The target was the bacterial molybdopterin synthase catalytic subunit.

Target sequence: MTIKICDVAFEPFSEIQTFQNALALNGKFGATSIFIGTMRDFNDGDDVQAMMLEHYDGMTQKQLTKMVTTTKSKWQILDFLIVHRIGEILPNEPIVLVAVWSAHRNEAFEACRYLMEELKANAPFWKLEKLATNQNRWVSKF

Starting antibody Fv, with heavy (H:) and light (L:) chains each numbered sequentially: VH: QVQLVQSGAEVKKPGASVKVSCKAFGYNFLRYLMHWVRQAPGQGLEWVGWITPRAGMTRYAQKFQGRVTMTRDTSISTAYMELSRLRSDDTAVYYCARTSFNPGSGDLSWGQGTMVTVSS VL: DIQMTQSPSSVSASVGDRVTIACQASQYIGDFLNWYQQRPGKAPQLLIYAASNLRSGVPSRFSGSGSGTDFTLTINSLQPEDFATYYCQQNPPKPWTFGGGTKLEIK

In silico complex, binder last:
Amino acid sequence: MTIKICDVAFEPFSEIQTFQNALALNGKFGATSIFIGTMRDFNDGDDVQAMMLEHYDGMTQKQLTKMVTTTKSKWQILDFLIVHRIGEILPNEPIVLVAVWSAHRNEAFEACRYLMEELKANAPFWKLEKLATNQNRWVSKF
Amino acid sequence: QVQLVQSGAEVKKPGASVKVSCKAFGYNFLRYLMHWVRQAPGQGLEWVGWITPRAGMTRYAQKFQGRVTMTRDTSISTAYMELSRLRSDDTAVYYCARTSFNPGSGDLSWGQGTMVTVSS
Amino acid sequence: DIQMTQSPSSVSASVGDRVTIACQASQYIGDFLNWYQQRPGKAPQLLIYAASNLRSGVPSRFSGSGSGTDFTLTINSLQPEDFATYYCQQNPPKPWTFGGGTKLEIK
């Protein structure tokens, strides 16, 4: 299991391929489920020109431990990868990658959905958006 | 080695403007947030604001809203802070400071400071 | 904005003493608290980040503790070079705010 925090743009498909090649599970996985979140140029009816994310490292480690424990207790998965961007992000740049490897498709889908929802609900990223009107908007939840 | 080199001392009259520069060396300017902090003689540290390098997003302390403008020129890895309608209580050393976007990393460096004196 | 209340404003101590400086945030900041040392005429220097982590090169006689709203910097066995002003600072993406400072003076 790996969670990576990147302060530069990352390439989701390269990250998936590199991680899969390094797995010591050749012949064992039959399903891979992938979610890629990308920055849009709009939010809440406004044009968004950029956003800034900051990472709260101490809380992230607690959330990581909880996610790992819960996922392994709920599904028979082989491994997963999470890559999350921080810093200054522009439209069309990837924000998050979640990938899950399992023997069968149901576990891959369910675990990937669970991990994505846990990141959305509990990962402690603080977010600022720059709007086309040069106004800044703080998002009270990340 | 990371180094932030600021422009030299300035003496200004009340009502004038000052623009302080902060040139960055030894790191990728586009990966770090730039803060400005000031310190009046014998006083504590006071945050003025920050600017992001790629999009130029800014945040200013409420006290400076309407008087401060922060800019950067990414082609020369330089951040700027301009303070207008100067008053005598703007006399201070002005520091630039860069941080990563991960506040828990301890990745923080200061410039040497620029003394700005406002007197008639 | 988050208010940072630092105490005491000054302390007199001797070489070899143990000194404790307190910092209180007006609201929960987790462990997003830095400590700085500033010598006269110099820029502040980061000592401790994320409440308790020593920056590389900082002597082990410095330690930080606390979380949430109450934080402490401790200096064990003071050395002559430790006489300086110390600031706490909250460091989330929100506007930075600093404590008022604690001047550590030789007795």
């Amino acid at each position: 299991m790996t969670i990576k925090i990147c302060d530069v743009a990352f390439e989701p498909f390269s990250e998936i391929q590199t991680f899969q090649n390094a797995l010591a599970l050749n012949g064992k996985f039959g399903a891979t489920s992938i979610f890629i979140g990308t920055m849009r140029d709009f939010n809440d009816g406004d044009d968004v020109q950029a956003m800034m994310l900051e990472h709260y490292d101490g809380m992230t480690q607690k959330q990581l431990t909880k996610m790992v424990t819960t996922t392994k207790s709920k599904w028979q998965i082989l491994d997963f990868l999470i890559v999350h961007r921080i810093g200054e992000i522009l439209p069309n740049e990837p924000i998050v990658l979640v990938a899950v490897w399992s023997a069968h498709r149901n576990e891959a889908f369910e675990a990937c959905r669970y991990l994505m929802e846990e990141l959305k609900a509990n990962a402690p990223f603080w977010k600022l958006e720059k709007l086309a009107t040069n106004q800044n908007r703080w998002v009270s939840k990340f | 080695q990371v180094q932030l080199v600021q422009s030299g001392a300035e003496v200004k009259k009340p009502g004038a403007s000052v623009k302080v520069s902060c040139k960055a060396f030894g790191y990728n300017f586009l990966r770090y947030l730039m803060h400005w902090v000031r310190q009046a003689p014998g006083q504590g540290l006071e945050w003025v604001g920050w600017i992001t390098p790629r999009a130029g997003m800014t945040r200013y302390a409420q006290k400076f809203q309407g008087r401060v403008t922060m800019t950067r020129d990414t082609s020369i890895s330089t951040a700027y802070m301009e303070l207008s309608r100067l008053r005598s209580d703007d006399t201070a050393v002005y520091y630039c400071a860069r941080t990563s976007f991960n506040p828990g990393s301890g990745d923080l460096s200061w410039g040497q400071g620029t003394m700005v004196t406002v007197s008639s | 904005d988050i208010q940072m209340t630092q105490s005491p404003s000054s302390v007199s101590a001797s070489v070899g003493d143990r000194v404790t400086i307190a910092c209180q945030a007006s609201q929960y900041i987790g462990d997003f608290l830095n400590w700085y040392q500033q010598r006269p005429g110099k820029a502040p220097q980061l000592l401790i980040y994320a409440a308790s982590n020593l920056r590389s090169g900082v002597p082990s006689r410095f330690s930080g503790s606390g979380s949430g709203t109450d934080f402490t910097l401790t200096i064990n066995s003071l050395q002559p070079e430790d006489f300086a002003t110390y600031y706490c600072q909250q460091n989330p993406p929100k506007p930075w705010t600093f404590g008022g400072g604690t001047k550590l003076e030789i007795k």

All structures and effects on binding were computed, not measured.

## Trial 1: H:W50→S and H:F101→N

In the starting design, H:W50 in CDR-H2 lay against target M52 and L128. H:F101 in CDR-H3 touched target M52 and G87 and shared a backbone hydrogen bond with target H55. With serine and asparagine in their places, the variant was predicted to bind more weakly and was dropped. H:N101 kept the same partners, but H:S50 had no lasting contact. Reduced hydrophobic cover around target M52 probably contributed, although neither mutation was tested alone.

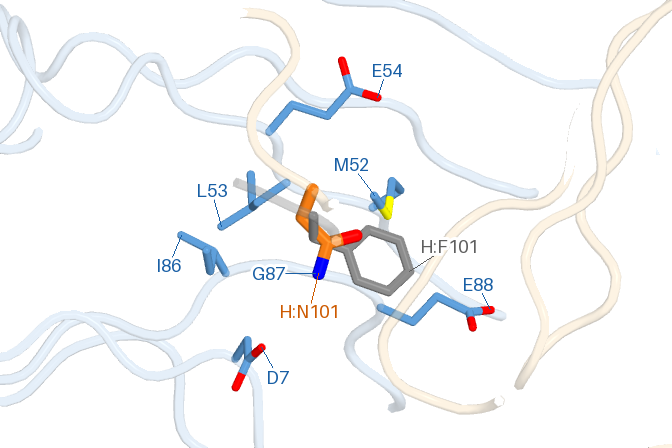
H:F101→N is shown near target M52, E54 and G87, with the old side chain gray, the new one orange and target residues blue. Each close-up shows one of several predicted models, with close polar atoms joined by dashes; only those that persist from model to model count as bonds in the text.

## Trial 2: H:R31→E and L:G30→F

H:R31 in CDR-H1 formed a salt bridge with target D7 and touched V8, whereas L:G30 had no stable partner. Introducing glutamate and phenylalanine gave a design predicted to bind far more weakly. The complex could not be modelled reliably, so its contacts were unknown. Repulsion between the glutamate and target D7 was a plausible cause, but replacing a flexible glycine with a bulky ring may also have mattered.

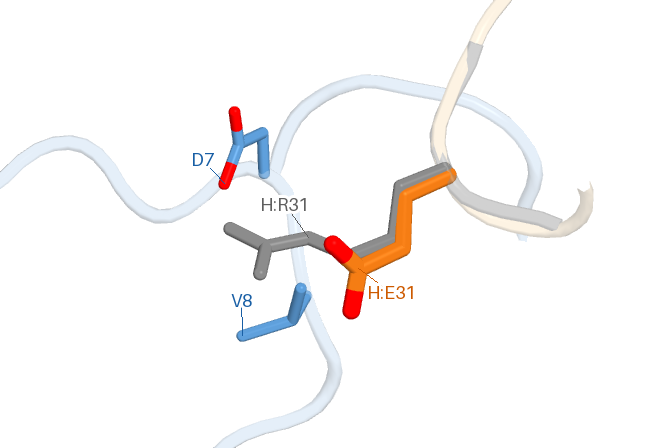
H:R31→E is shown with target D7 and V8.

## Trial 3: L:P93→Q

Glutamine replaced a CDR-L3 proline that rested on target E54 and W126. Predicted binding was essentially unchanged, and the proline was retained. The glutamine made no persistent contact, while neighbouring L:K94 gained a salt bridge with target E54 that may have offset the loss.

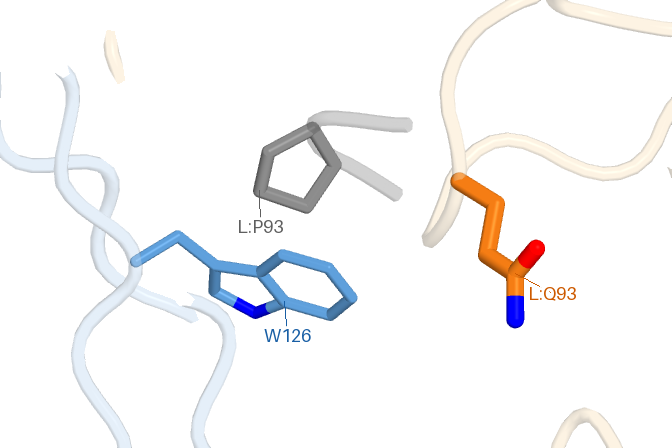
L:P93→Q is shown near target W126, with the old binder overlaid on the new pose.

## Trial 4: L:K94→Y

L:K94 in CDR-L3, which had no consistent target contact in the starting design, became tyrosine. This variant was predicted to bind more tightly and became the working design. The tyrosine lay against target E54 and hydrogen-bonded to it, although L:P93 lost contact with target W126. A ring carrying a hydroxyl probably suited the glutamate by offering both a packing surface and a hydrogen-bond donor.

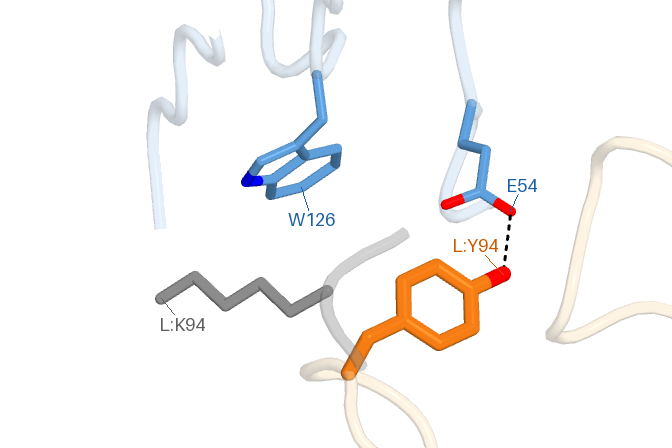
L:K94→Y is shown with target E54 and W126.

## Trial 5: H:P103→L

Leucine replaced the CDR-H3 proline that touched target E54 and Y56. The mutation was carried forward, as the antibody was predicted to bind more tightly. H:L103 kept both contacts and added packing and a backbone hydrogen bond with target H55. Unlike proline, leucine has a backbone NH to donate, so the gain may have come from main-chain pairing as well as side-chain fit.

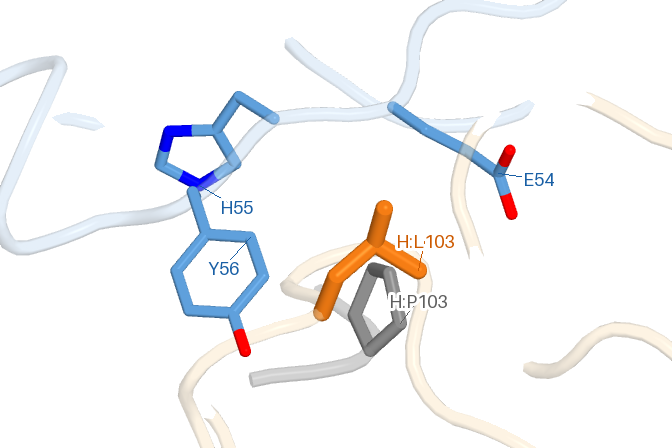
H:P103→L is shown with target E54, H55 and Y56.

## Trial 6: H:N102→S and L:D31→N

H:N102 in CDR-H3 touched target H55 and D57 and hydrogen-bonded to the latter's backbone. L:D31 in CDR-L1 had by then no stable contact. Changed to serine and asparagine, they yielded a new working design, predicted to bind more tightly.

H:S102 hydrogen-bonded to target H55, L:N31 made a backbone-mediated hydrogen bond with target Y56, and H:L103 gained a main-chain bond with target D57. The smaller serine may have let the loop settle closer, but its effect could not be separated from that of removing the light-chain charge.

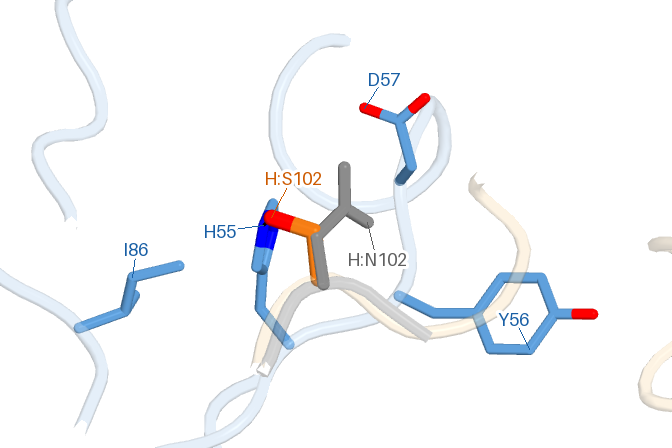
H:N102→S is shown with target H55, Y56, D57 and I86.

## Trial 7: H:W50→M

H:W50, which now contacted target M52, L128 and W138, was changed to methionine. The variant was predicted to bind about as tightly and was not adopted. Methionine only grazed those residues, while H:S105 gained contact with target D57. This suggested that close packing by the large indole ring was dispensable, at least with another hydrophobic residue in its place.

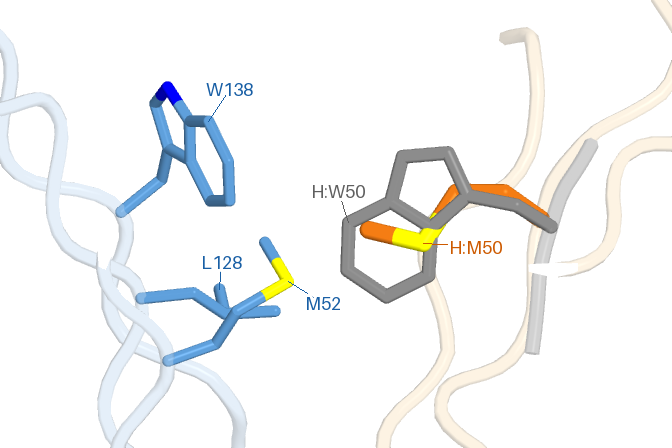
H:W50→M is shown with target M52, L128 and W138.

## Trial 8: H:T52→N

Asparagine replaced H:T52 in CDR-H2, which touched target M52 and E88 and hydrogen-bonded to E88. With this mutation alone, the antibody was predicted to bind far more weakly. H:N52 still touched target E88 but lost the hydrogen bond and the M52 contact, and H:A55 lost its backbone hydrogen bond to target K130. Threonine's short, branched shape probably placed its hydroxyl in a way that a longer amide could not copy.

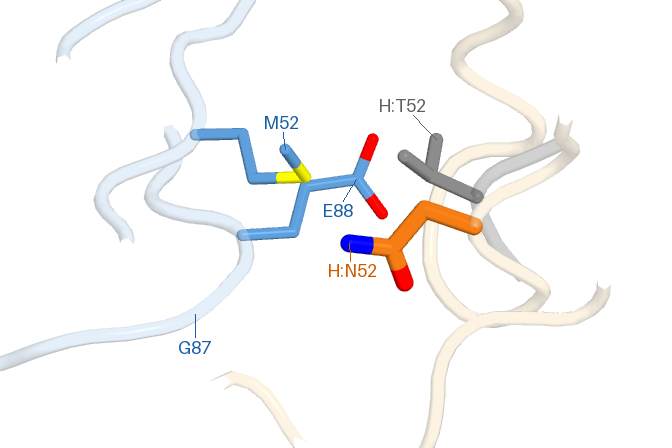
H:T52→N is shown with target M52, G87 and E88.

## Trial 9: H:L33→V

H:L33 in CDR-H1, which only brushed target M52 and E54, was shortened to valine. Predicted binding stayed about level, and leucine was kept. Valine retained just a faint contact with target E54, consistent with a peripheral role for this position.

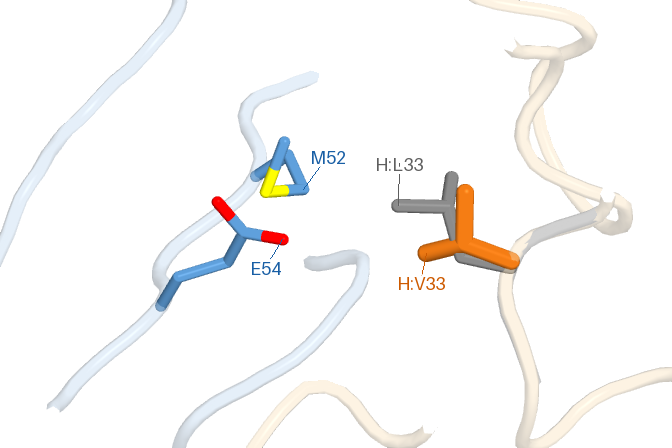
H:L33→V is shown with target M52 and E54.

## Trial 10: L:N31→L

Leucine replaced L:N31, which had a backbone-mediated hydrogen bond with target Y56. No appreciable change in binding was predicted, and the working design stood. The bond gave way to a glancing contact with the same tyrosine, suggesting that it had contributed little.

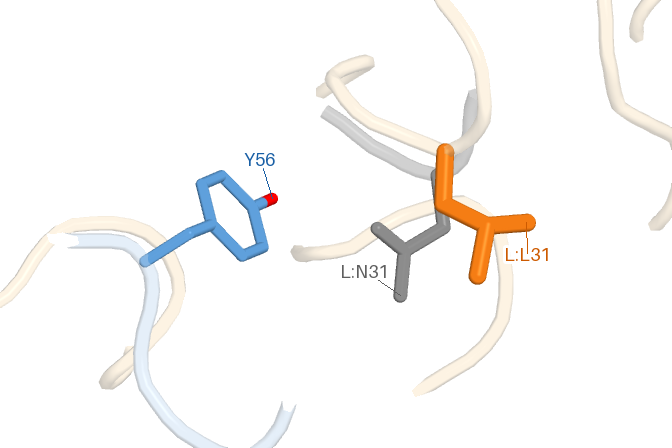
L:N31→L is shown with target Y56.

## Trial 11: H:M57→L and H:L103→F

H:M57 in CDR-H2 spanned target strand residues A50 to M52 and L128 to K130. H:L103 lay along target E54 to Y56, with backbone bonds to H55 and D57. The variant carrying leucine and phenylalanine, respectively, was predicted to bind more weakly and was set aside.

H:L57 reached only target K130, whereas H:F103 kept the earlier contacts and added target W126. Losing methionine's long, flexible reach across the strands was the likelier cause, although neither mutation was isolated.

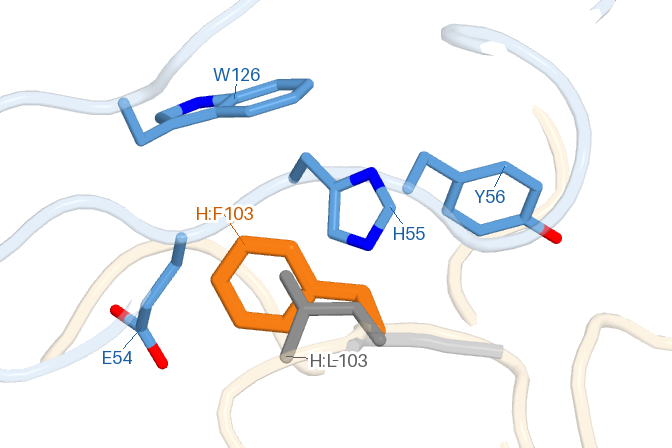
H:L103→F is shown with target E54, H55, Y56 and W126.

## Trial 12: H:L103→P

Proline was restored in place of H:L103, which packed along target E54 to Y56 and paired with the backbone of H55 and D57. The resulting antibody was predicted to bind far more weakly. Only the contact with target E54 survived. Proline's missing NH and constrained ring probably disrupted the pairing, and the added loss of the target D57 bond may explain why the penalty exceeded the gain in trial 5.

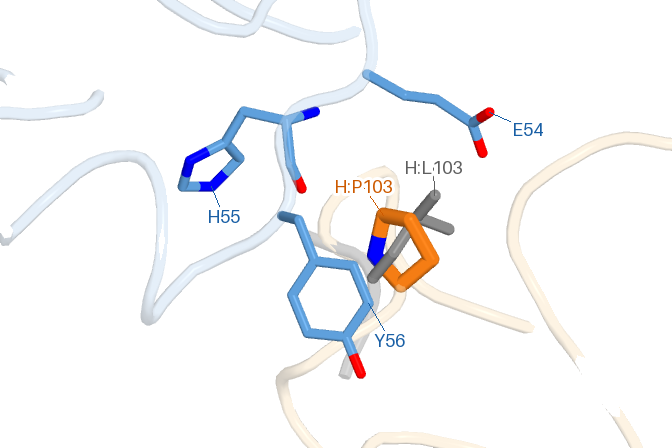
H:L103→P is shown with target E54, H55 and Y56.

## Trial 13: H:W50→I

Isoleucine took the place of H:W50 beside target M52, L128 and W138. Binding was predicted to be much the same, so tryptophan stayed. Isoleucine merely skimmed target M52, but H:L33 now packed against that residue and H:S105 against target D57, possibly compensating.

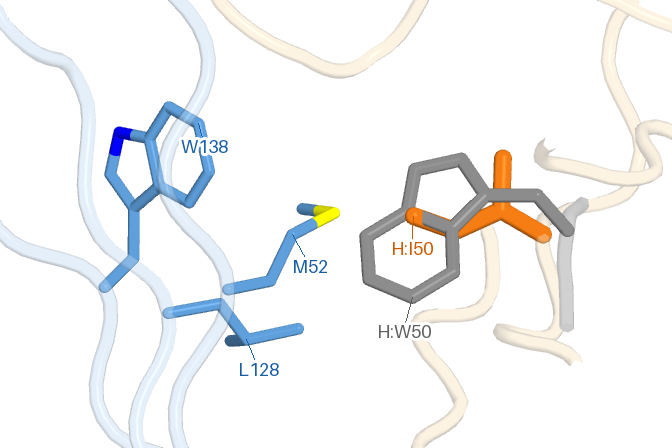
H:W50→I is shown with target M52, L128 and W138.

## Trial 14: H:R31→D and L:F32→Y

Aspartate replaced H:R31, the partner of target D7 and V8, and tyrosine replaced L:F32 in CDR-L1, which sat against target Y56, M59 and W126. This combination was predicted to bind far more weakly. H:D31 lacked the salt bridge and scarcely reached target V8, while L:Y32 contacted only target Y56. An acid near target D7 was again a plausible cause, but the added hydroxyl may also have fitted poorly in a largely hydrophobic patch.

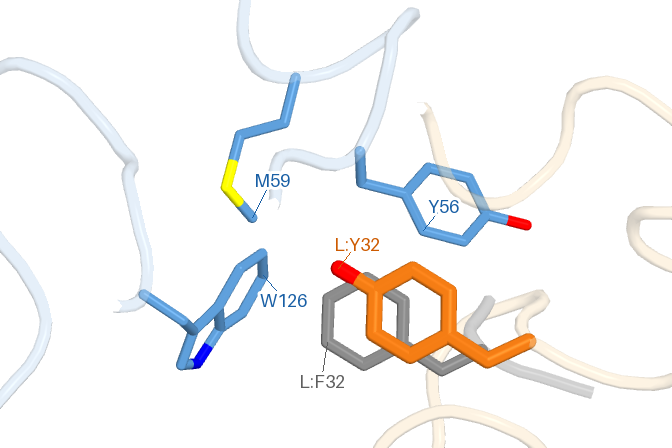
L:F32→Y is shown with target Y56, M59 and W126.

## Final design and target preferences

The best design overall was the working design from trial 6, carrying L:K94→Y, H:P103→L, H:N102→S and L:D31→N. It was predicted to bind far more tightly than the start, and its interface was modelled with confidence.

Final sequence: VH: QVQLVQSGAEVKKPGASVKVSCKAFGYNFLRYLMHWVRQAPGQGLEWVGWITPRAGMTRYAQKFQGRVTMTRDTSISTAYMELSRLRSDDTAVYYCARTSFSLGSGDLSWGQGTMVTVSS VL: DIQMTQSPSSVSASVGDRVTIACQASQYIGNFLNWYQQRPGKAPQLLIYAASNLRSGVPSRFSGSGSGTDFTLTINSLQPEDFATYYCQQNPPYPWTFGGGTKLEIK

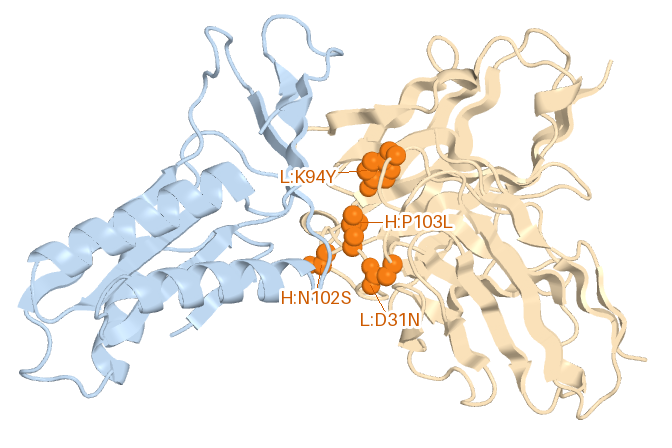
The final complex is shown with the target pale blue, the binder pale orange and side chains that differ from the start as orange spheres.

The predictions favored a CDR-H3 that paired with the backbone of target H55 and D57, with leucine at H:103, and a tyrosine at L:94 to engage target E54. Serine at H:102 and asparagine at L:31 were favored as a pair, although L:31 also accepted leucine. In CDR-H2, threonine at H:52 suited target E88.

Paired mutations gave less direct support for arginine at H:31 facing target D7, methionine at H:57 across the target strands, and phenylalanine at L:32 and H:101. H:50 and H:33 tolerated the smaller hydrophobic residues tried. The changes to avoid were proline at H:103 and asparagine at H:52, and probably acids at H:31 and polar replacement of both H:W50 and H:F101.